Substitutions in an antibody Fv against a bacterial tetratricopeptide repeat protein

The starting design is an antibody Fv set against a largely helical patch of a bacterial tetratricopeptide repeat protein.

Target: MAIQHLQALELAAQGDWNGAHRLIQNYEDSFACMIHGYLHYVEGDKGNAAYWYQRAGRSVPASSLSEEFDRLYNLAKQI

Starting design: VH: EVQLQQSGPDLVKPGASVKISCKTSGYTFKYYTMHWVKQSHGKSLEWIGGIYPKYGLTSYNQKFKDKATMTVDKSSSTGYMELRSLTSEDSAVYYCTRTNFLGRRIQKLDYWGQGTLVTVSS VL: DIQMTQTTSSLSASLGDRVTITCSASQGISNYLNWYQQKPDGTVKLLIYYTSNLASGVPSRFSGSGSGTDYSLTISNLEPEDIATYYCQQSYSLPFTFGGGTKLEIK

Predicted starting complex, target first:
């Protein structure tokens, strides 16, 4: 499990969006790109969300914000 | 209507532990981080930590990491905070509060419990 | 940790007055600043979030302003129910920190 993925999601869950963003923006692996895209998705920044999800080979999710957080968190725990 | 209802006041001896409950209603408990806040006798408020109920994810103010333990019971929509090894410095009113929906950039503590007085004396 | 300072610990004013309570941060907090009201019975309520947004149900006589390190809460047309202590709080980074509070009394 790469520690930066889980740490960024934990910061976001605690309300430290800026901390999560500062951490994850330094990484460009597919999973980091999804987390980065999620941070923009939760704030309604459609352009940046699409950019980062596309870098992970995905579109912006159709699911709710809570469902996407759950998906990303479960992925971070499995790795 | 969102409500956070805390357990009643506690009078405890030094060295003991106390567990404060915060029962919630009116919202989907598992998706809103619950925070705990200390207020010593007429003084400022100190953030103790937060717990995201769905996964039990915690973050603690470093000052309180060896003093407080936060837990949740999702089936009863209730959060708990245990304070251990109590001293007179732990005498305070303790609040539970919730933040707005998970992951939002603009965070606010929008609903608060009524507070629980803990008095540590021998 | 970001230190939040409210230099005025208590303030007396008359009904109908306009009152301004100030709060400063030890570093820039990019408008991540909330205000809370604590009534004498201990009840705490959110008044203002993100510098200037009124929380649900809060009267329009409350307003907030500021930027960078310097923020203020203004109460226009002071009413008896405004007897309380007012706290600022930064939500820029963990740990969340609060100002020392400003107790408002009515003459």
């Amino acid at each position: 499990m790469a520690i930066q993925h889980l740490q960024a999601l934990e910061l976001a869950a605690q309300g430290d969006w800026n901390g999560a963003h500062r951490l994850i923006q330094n990484y460009e692996d597919s999973f980091a790109c999804m987390i980065h895209g999620y941070l923009h998705y939760v704030e309604g920044d459609k352009g940046n969300a699409a950019y980062w999800y596309q870098r992970a080979g995905r579109s912006v999710p159709a699911s709710s914000l809570s469902e996407e957080f759950d998906r990303l968190y479960n992925l971070a725990k499995q790795i | 209507e969102v409500q956070l209802q805390q357990s009643g006041p506690d009078l405890v001896k030094p060295g003991a532990s106390v567990k404060i409950s915060c029962k919630t209603s009116g919202y989907t408990f598992k998706y809103y981080t619950m925070h705990w806040v200390k207020q010593s006798h007429g003084k400022s408020l100190e953030w103790i930590g937060g717990i995201y109920p769905k996964y039990g994810l915690t973050s603690y103010n470093q000052k309180f990491k060896d003093k407080a333990t936060m837990t949740v019971d999702k089936s009863s929509s209730t959060g708990y905070m245990e304070l251990r090894s109590l001293t007179s410095e732990d005498s305070a009113v303790y609040y539970c509060t919730r933040t707005n929906f998970l992951g939002r950039r603009i965070q606010k503590l929008d609903y608060w419990g009524q507070g629980t007085l803990v008095t540590v004396s021998s | 940790d970001i230190q939040m300072t409210q230099t005025t610990s208590s303030l007396s004013a008359s009904l109908g007055d306009r009152v301004t309570i100030t709060c400063s941060a030890s570093q820039g907090i990019s408008n991540y600043l909330n205000w809370y009201q604590q009534k004498p019975d201990g009840t705490v309520k959110l008044l203002i979030y993100y510098t200037s947004n009124l929380a649900s149900g809060v009267p329009s006589r409350f307003s907030g302003s500021g930027s960078g390190t310097d923020y203020s809460l203004t109460i226009s047309n002071l009413e008896p129910e405004d007897i309380a202590t007012y706290y600022c709080q930064q939500s820029y980074s963990l740990p969340f920190t609060f100002g020392g509070g400003t107790k408002l009394e009515i003459k």

Binder residues are marked HC (heavy chain) or LC (light chain), and unmarked residues are the target's. Numbering is sequential along each chain. Nothing is measured in a lab: structures and effects alike are computed.

CDR-H2 lies against E10, A13, Q14, F69, D70 and Y73. CDR-H3 reaches from L65 and S66 to V42 and E43, while the light chain meets Q14, D16 and N18. Each candidate is made from, and compared with, the incumbent, the best design so far.

Q: What verdict would you give HC R104K/R105G?

A: Neutral; predicted binding is flat. In CDR-H3, HC 104 loses its hydrogen bond to the V42 backbone, and glycine gives up HC R105's contacts with W17 and E43. These contacts seem dispensable here. The starting design stays.

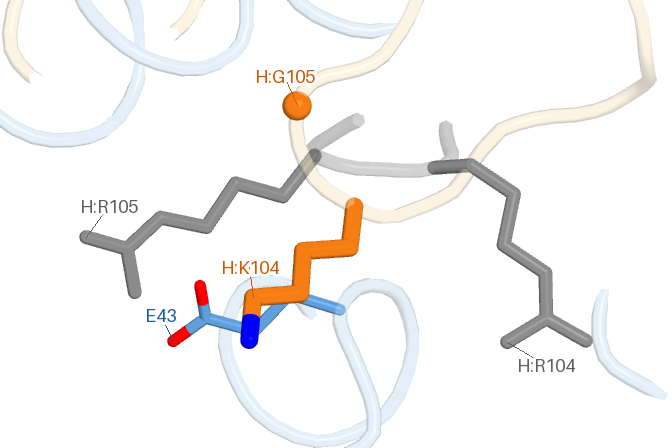
HC R104K/R105G near E43, with the old binder laid onto the new pose, old side chains gray, new ones orange and target residues blue. In every panel, a dashed line is a polar contact in that particular model; a bond that most other predictions lack is treated as absent in the text.

Q: What happens to binding with HC L57D/G103S?

A: Predicted binding deteriorates, and the candidate is dropped. HC L57 packs against E10 and Y73, and HC G103 only grazes the target. The new pose is uncertain, though aspartate near acidic E10 is a plausible liability.

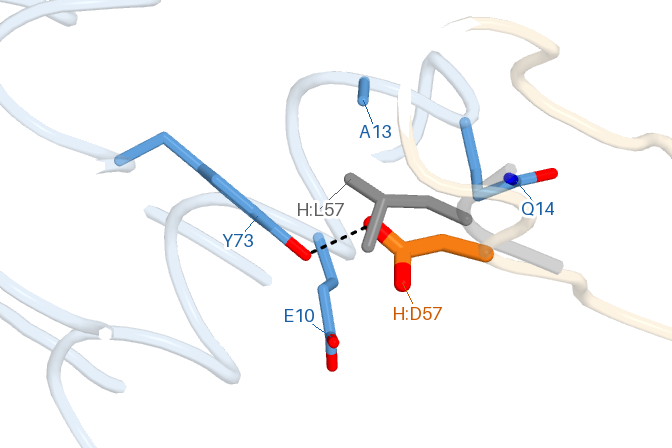
HC L57D with E10, A13, Q14 and Y73.

Q: How would you characterise HC T33V/Y52F?

A: Favourable: modelled binding improves, making this the incumbent. In CDR-H1, HC 33 trades a hydrogen bond to the A13 backbone for packing on Q14. HC F52 keeps tyrosine's contacts with A13 and F69. Both substitutions remove a hydroxyl, which may suit this fairly nonpolar spot.

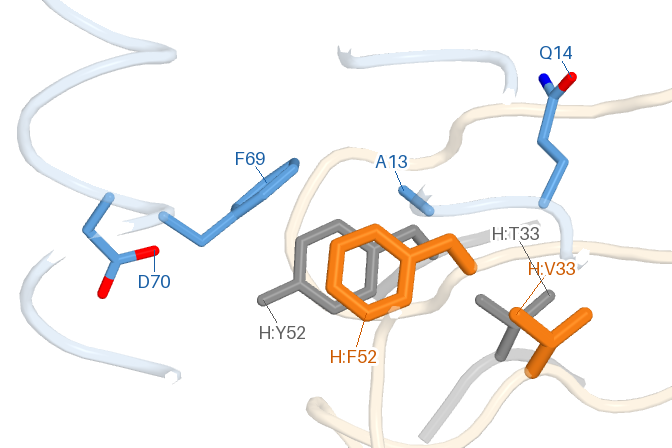
HC T33V/Y52F with A13, Q14, F69 and D70.

Q: What is the verdict on HC Y55F with LC Y32D/F96L?

A: Unfavourable; predicted binding falls sharply, so the incumbent stands. HC Y55 packs on F69 and Y73 and hydrogen-bonds to D70, a bond phenylalanine cannot make. The original light-chain residues only brush N18 and G15. With no reliable new pose, the cause remains open.

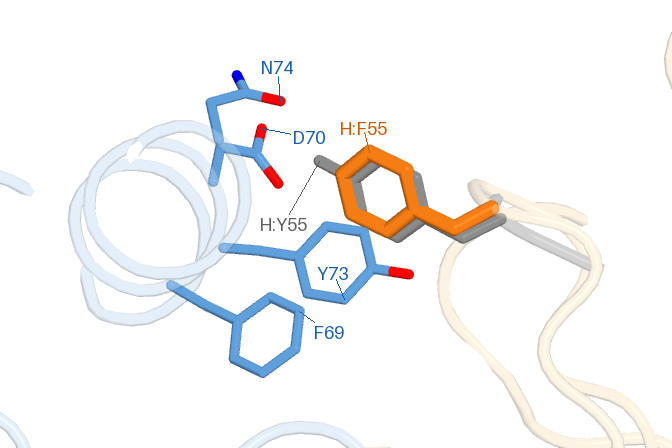
HC Y55F with F69, D70, Y73 and N74.

Q: What happens when the binder carries HC L57I/G103R?

A: Binding is expected to improve, and both are kept. HC I57 retains E10 and Y73 and adds packing and a backbone hydrogen bond with Q14. HC R103 reaches L65, which glycine does not. Either added contact could contribute.

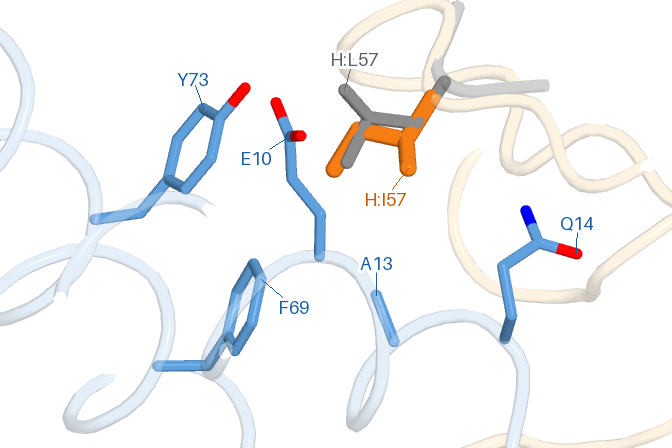
HC L57I with E10, A13, Q14, F69 and Y73.

Q: What is the effect of HC V33S/F52Y?

A: Neutral: computed binding is about unaltered, and the incumbent stays. Replacing residues that now touch only lightly, HC S33 hydrogen-bonds to the A13 backbone and HC Y52 packs on A13 and F69. Hydrogen bonds to N18 vanish elsewhere, perhaps offsetting this. Hydroxyls therefore seem tolerable here.

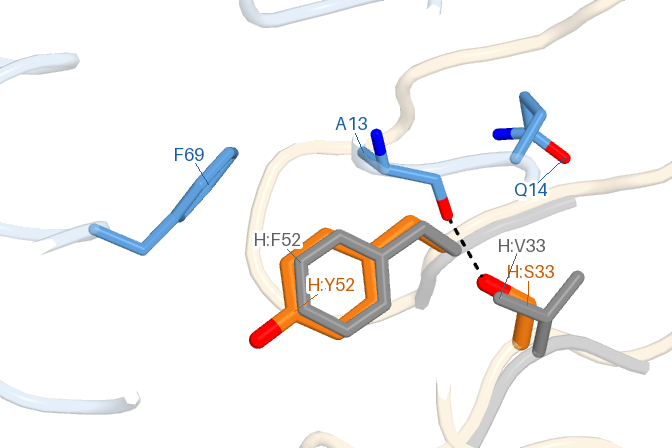
HC V33S/F52Y with A13, Q14 and F69.

Q: What verdict would you give HC Y55R with LC L94F?

A: Unfavourable; predicted binding goes down, and neither is kept. HC R55 forms a salt bridge with D70 and a hydrogen bond to N74, but loses tyrosine's packing on F69. LC F94 adds G15 to leucine's Q14 and D16. The new contacts may not repay the loss of the tyrosine ring.

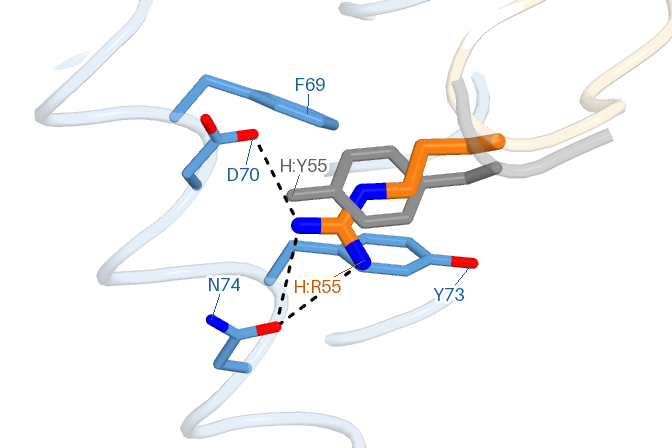
HC Y55R with F69, D70, Y73 and N74.

Q: What happens to binding with HC S59A/L102F/Q107Y?

A: Modelled binding improves, giving a new incumbent. HC F102 extends leucine's packing on L65 and S66 to F69, while HC A59 and HC Y107 keep their predecessors' contacts with Q14 and G15, respectively. Better hydrophobic coverage is a plausible reason, though no substitution is tested alone.

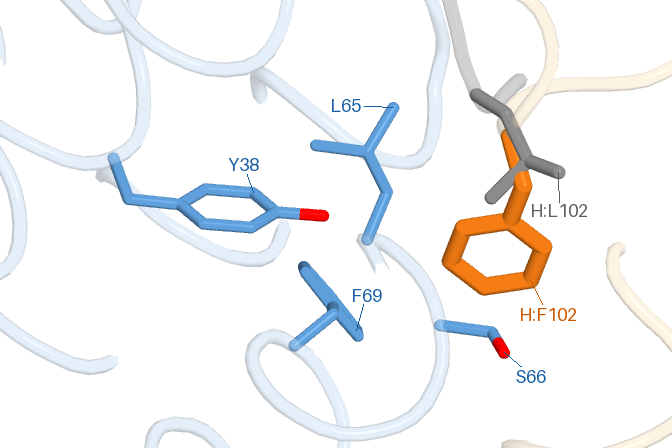
HC L102F with Y38, L65, S66 and F69.

Q: How would you characterise HC K54R/A59T?

A: Unfavourable: predicted binding suffers, and the pair is discarded. HC R54 makes a salt bridge with D70, which lysine only skims. HC T59 still packs on Q14, but HC I57 loses A13. The branched threonine may crowd its neighbours.

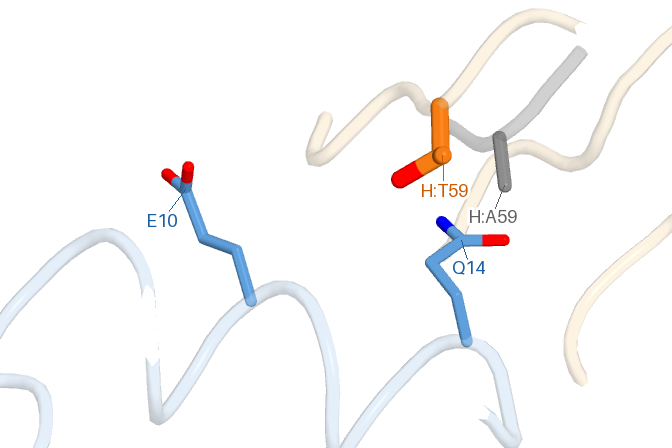
HC A59T with E10 and Q14.

Q: What is the verdict on HC F52L/Y55H/I57V?

A: Unfavourable; computed binding drops steeply, leaving the incumbent in place. HC H55 preserves tyrosine's contacts, but HC L52 slackens against A13 and HC V57 stops packing on A13 and Q14. Together, the smaller side chains probably underfill the CDR-H2 interface.

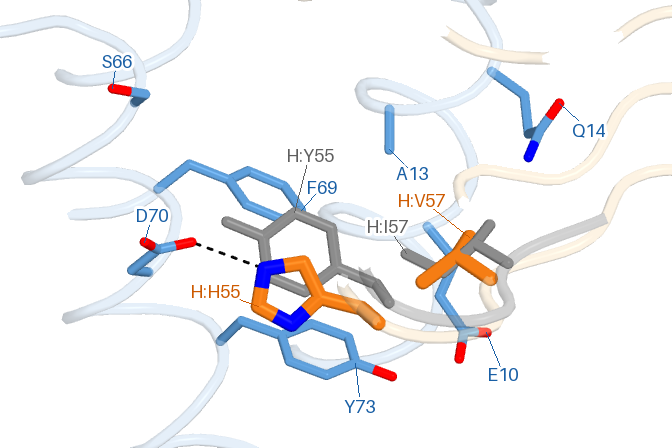
HC Y55H/I57V with E10, A13, Q14, F69, D70 and Y73.

Q: What happens with HC F102Y/R104K and LC L94Y?

A: Predicted binding deteriorates badly, and none is retained. The candidate cannot be placed with confidence. HC R104K was tolerated earlier, so suspicion leans toward the tyrosines: one brings a hydroxyl to the L65 and F69 patch, the other bulk beside Q14, G15 and D16.

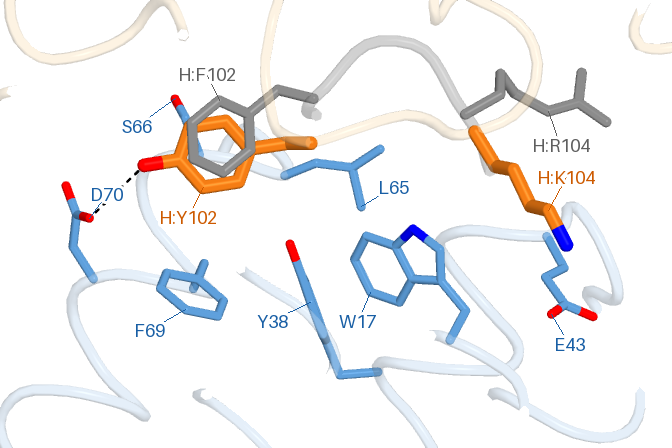
HC F102Y/R104K with W17, E43, L65, S66 and F69.

Q: What is the effect of HC T58N/Y107L with LC Y32R?

A: Unfavourable: modelled binding suffers, so the incumbent holds. LC 32 goes from grazing E43 to a salt bridge with it, and HC 107 still packs on G15. HC 58 loses its backbone hydrogen bond to Q14, which, with the smaller HC L107, may outweigh the gain.

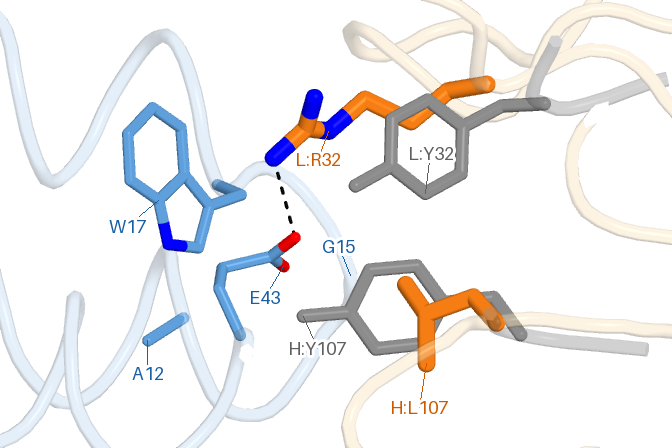
HC Y107L and LC Y32R with A12, G15, W17 and E43.

Q: What verdict would you give HC Y107R with LC S93D/L94K?

A: Unfavourable; predicted binding goes down, and the candidate is set aside. HC R107 loses tyrosine's packing on G15. LC K94 hydrogen-bonds to Q14 but no longer packs on Q14 or G15. LC D93 puts a negative charge near D16, where repulsion may add to the cost.

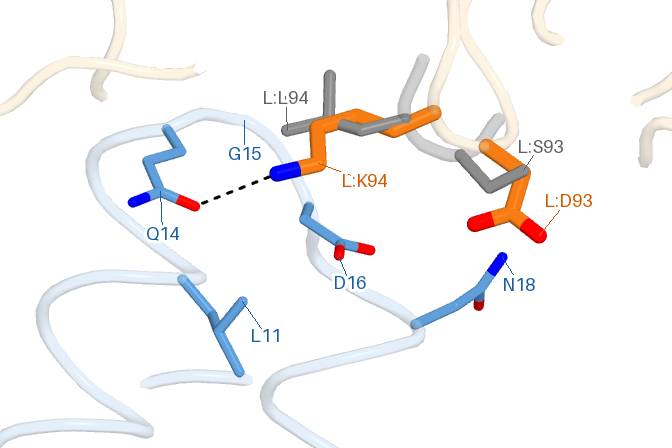
LC S93D/L94K with L11, Q14, G15, D16 and N18.

Q: What happens to binding with HC Y55D/I57T?

A: Binding is expected to deteriorate severely, and the incumbent remains. No trustworthy pose emerges. Aspartate replaces the ring that packs on F69 and Y73 and could repel D70, while threonine offers less nonpolar surface to A13 and Y73.

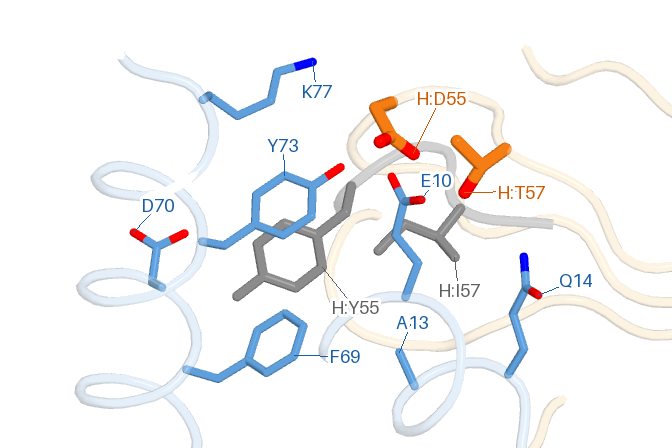
HC Y55D/I57T with E10, A13, Q14, F69, D70 and Y73.

Q: How would you characterise HC F52H/Y55F with LC Y92K?

A: Unfavourable: computed binding suffers heavily, and nothing carries forward. HC F55 packs on F69 and Y73 but lacks the hydrogen bond to D70. HC H52 loosens against A13, and LC K92 loses both packing and a backbone hydrogen bond at N18. Any of these could matter.

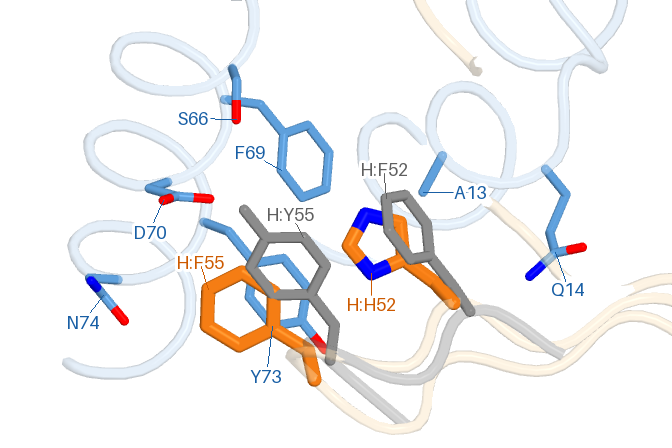
HC F52H/Y55F with A13, Q14, F69, D70 and Y73.

Q: What is the verdict on HC Y31D/T99F/F101P?

A: Favourable; predicted binding rises greatly, and this becomes the incumbent. HC F99 packs on Q14 and G15, where threonine has no steady contact. HC P101 keeps A13 but gives up A12 and F69, and HC 31 has no lasting contact either way. HC R103 and HC R104 regain L65 and V42, respectively. The new ring may fill a gap while proline stiffens CDR-H3.

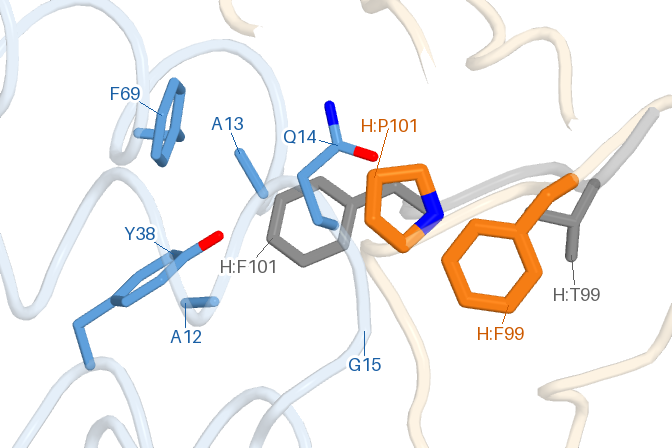
HC T99F/F101P with A12, A13, Q14, G15, Y38 and F69.

That candidate is the best overall, with a confidently modelled interface and far better predicted binding than the start. It carries HC Y31D/T33V/Y52F/L57I/S59A/T99F/F101P/L102F/G103R/Q107Y and the original light chain.

Final design: VH: EVQLQQSGPDLVKPGASVKISCKTSGYTFKDYVMHWVKQSHGKSLEWIGGIFPKYGITAYNQKFKDKATMTVDKSSSTGYMELRSLTSEDSAVYYCTRFNPFRRRIYKLDYWGQGTLVTVSS VL: DIQMTQTTSSLSASLGDRVTITCSASQGISNYLNWYQQKPDGTVKLLIYYTSNLASGVPSRFSGSGSGTDYSLTISNLEPEDIATYYCQQSYSLPFTFGGGTKLEIK

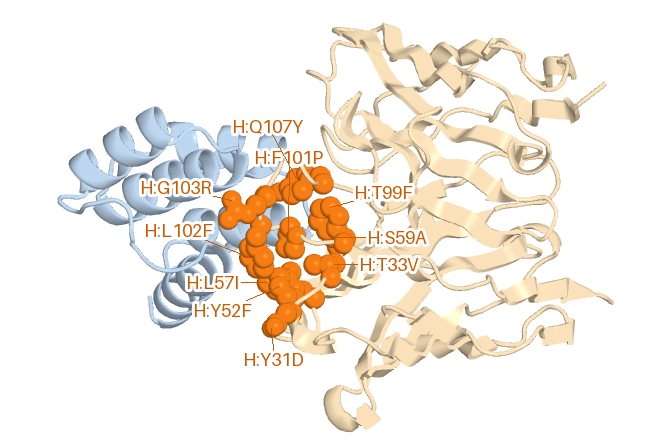
The final complex, target pale blue and binder pale orange, with side chains that differ from the start as orange spheres.

Because substitutions come in groups, preferences at single positions are inferences. The predictions favour close, mostly nonpolar packing over A13, Q14 and G15 and over L65, F69 and Y73. In CDR-H2, that means phenylalanine or tyrosine at HC 52, isoleucine at HC 57 and a small residue at HC 59. Tyrosine at HC 55 combines packing with a hydrogen bond to D70, and every candidate replacing it fares worse. In CDR-H3, they favour aromatic rings at HC 99, 102 and 107, alongside HC P101 and HC R103. LC Y92 and LC L94 are best left against N18 and Q14/D16.

The predictions discourage acidic residues near E10, D16 or D70, shrinking the CDR-H2 packing residues, and giving up packing for charge. New salt bridges to D70 or E43 do not rescue the candidates that make them.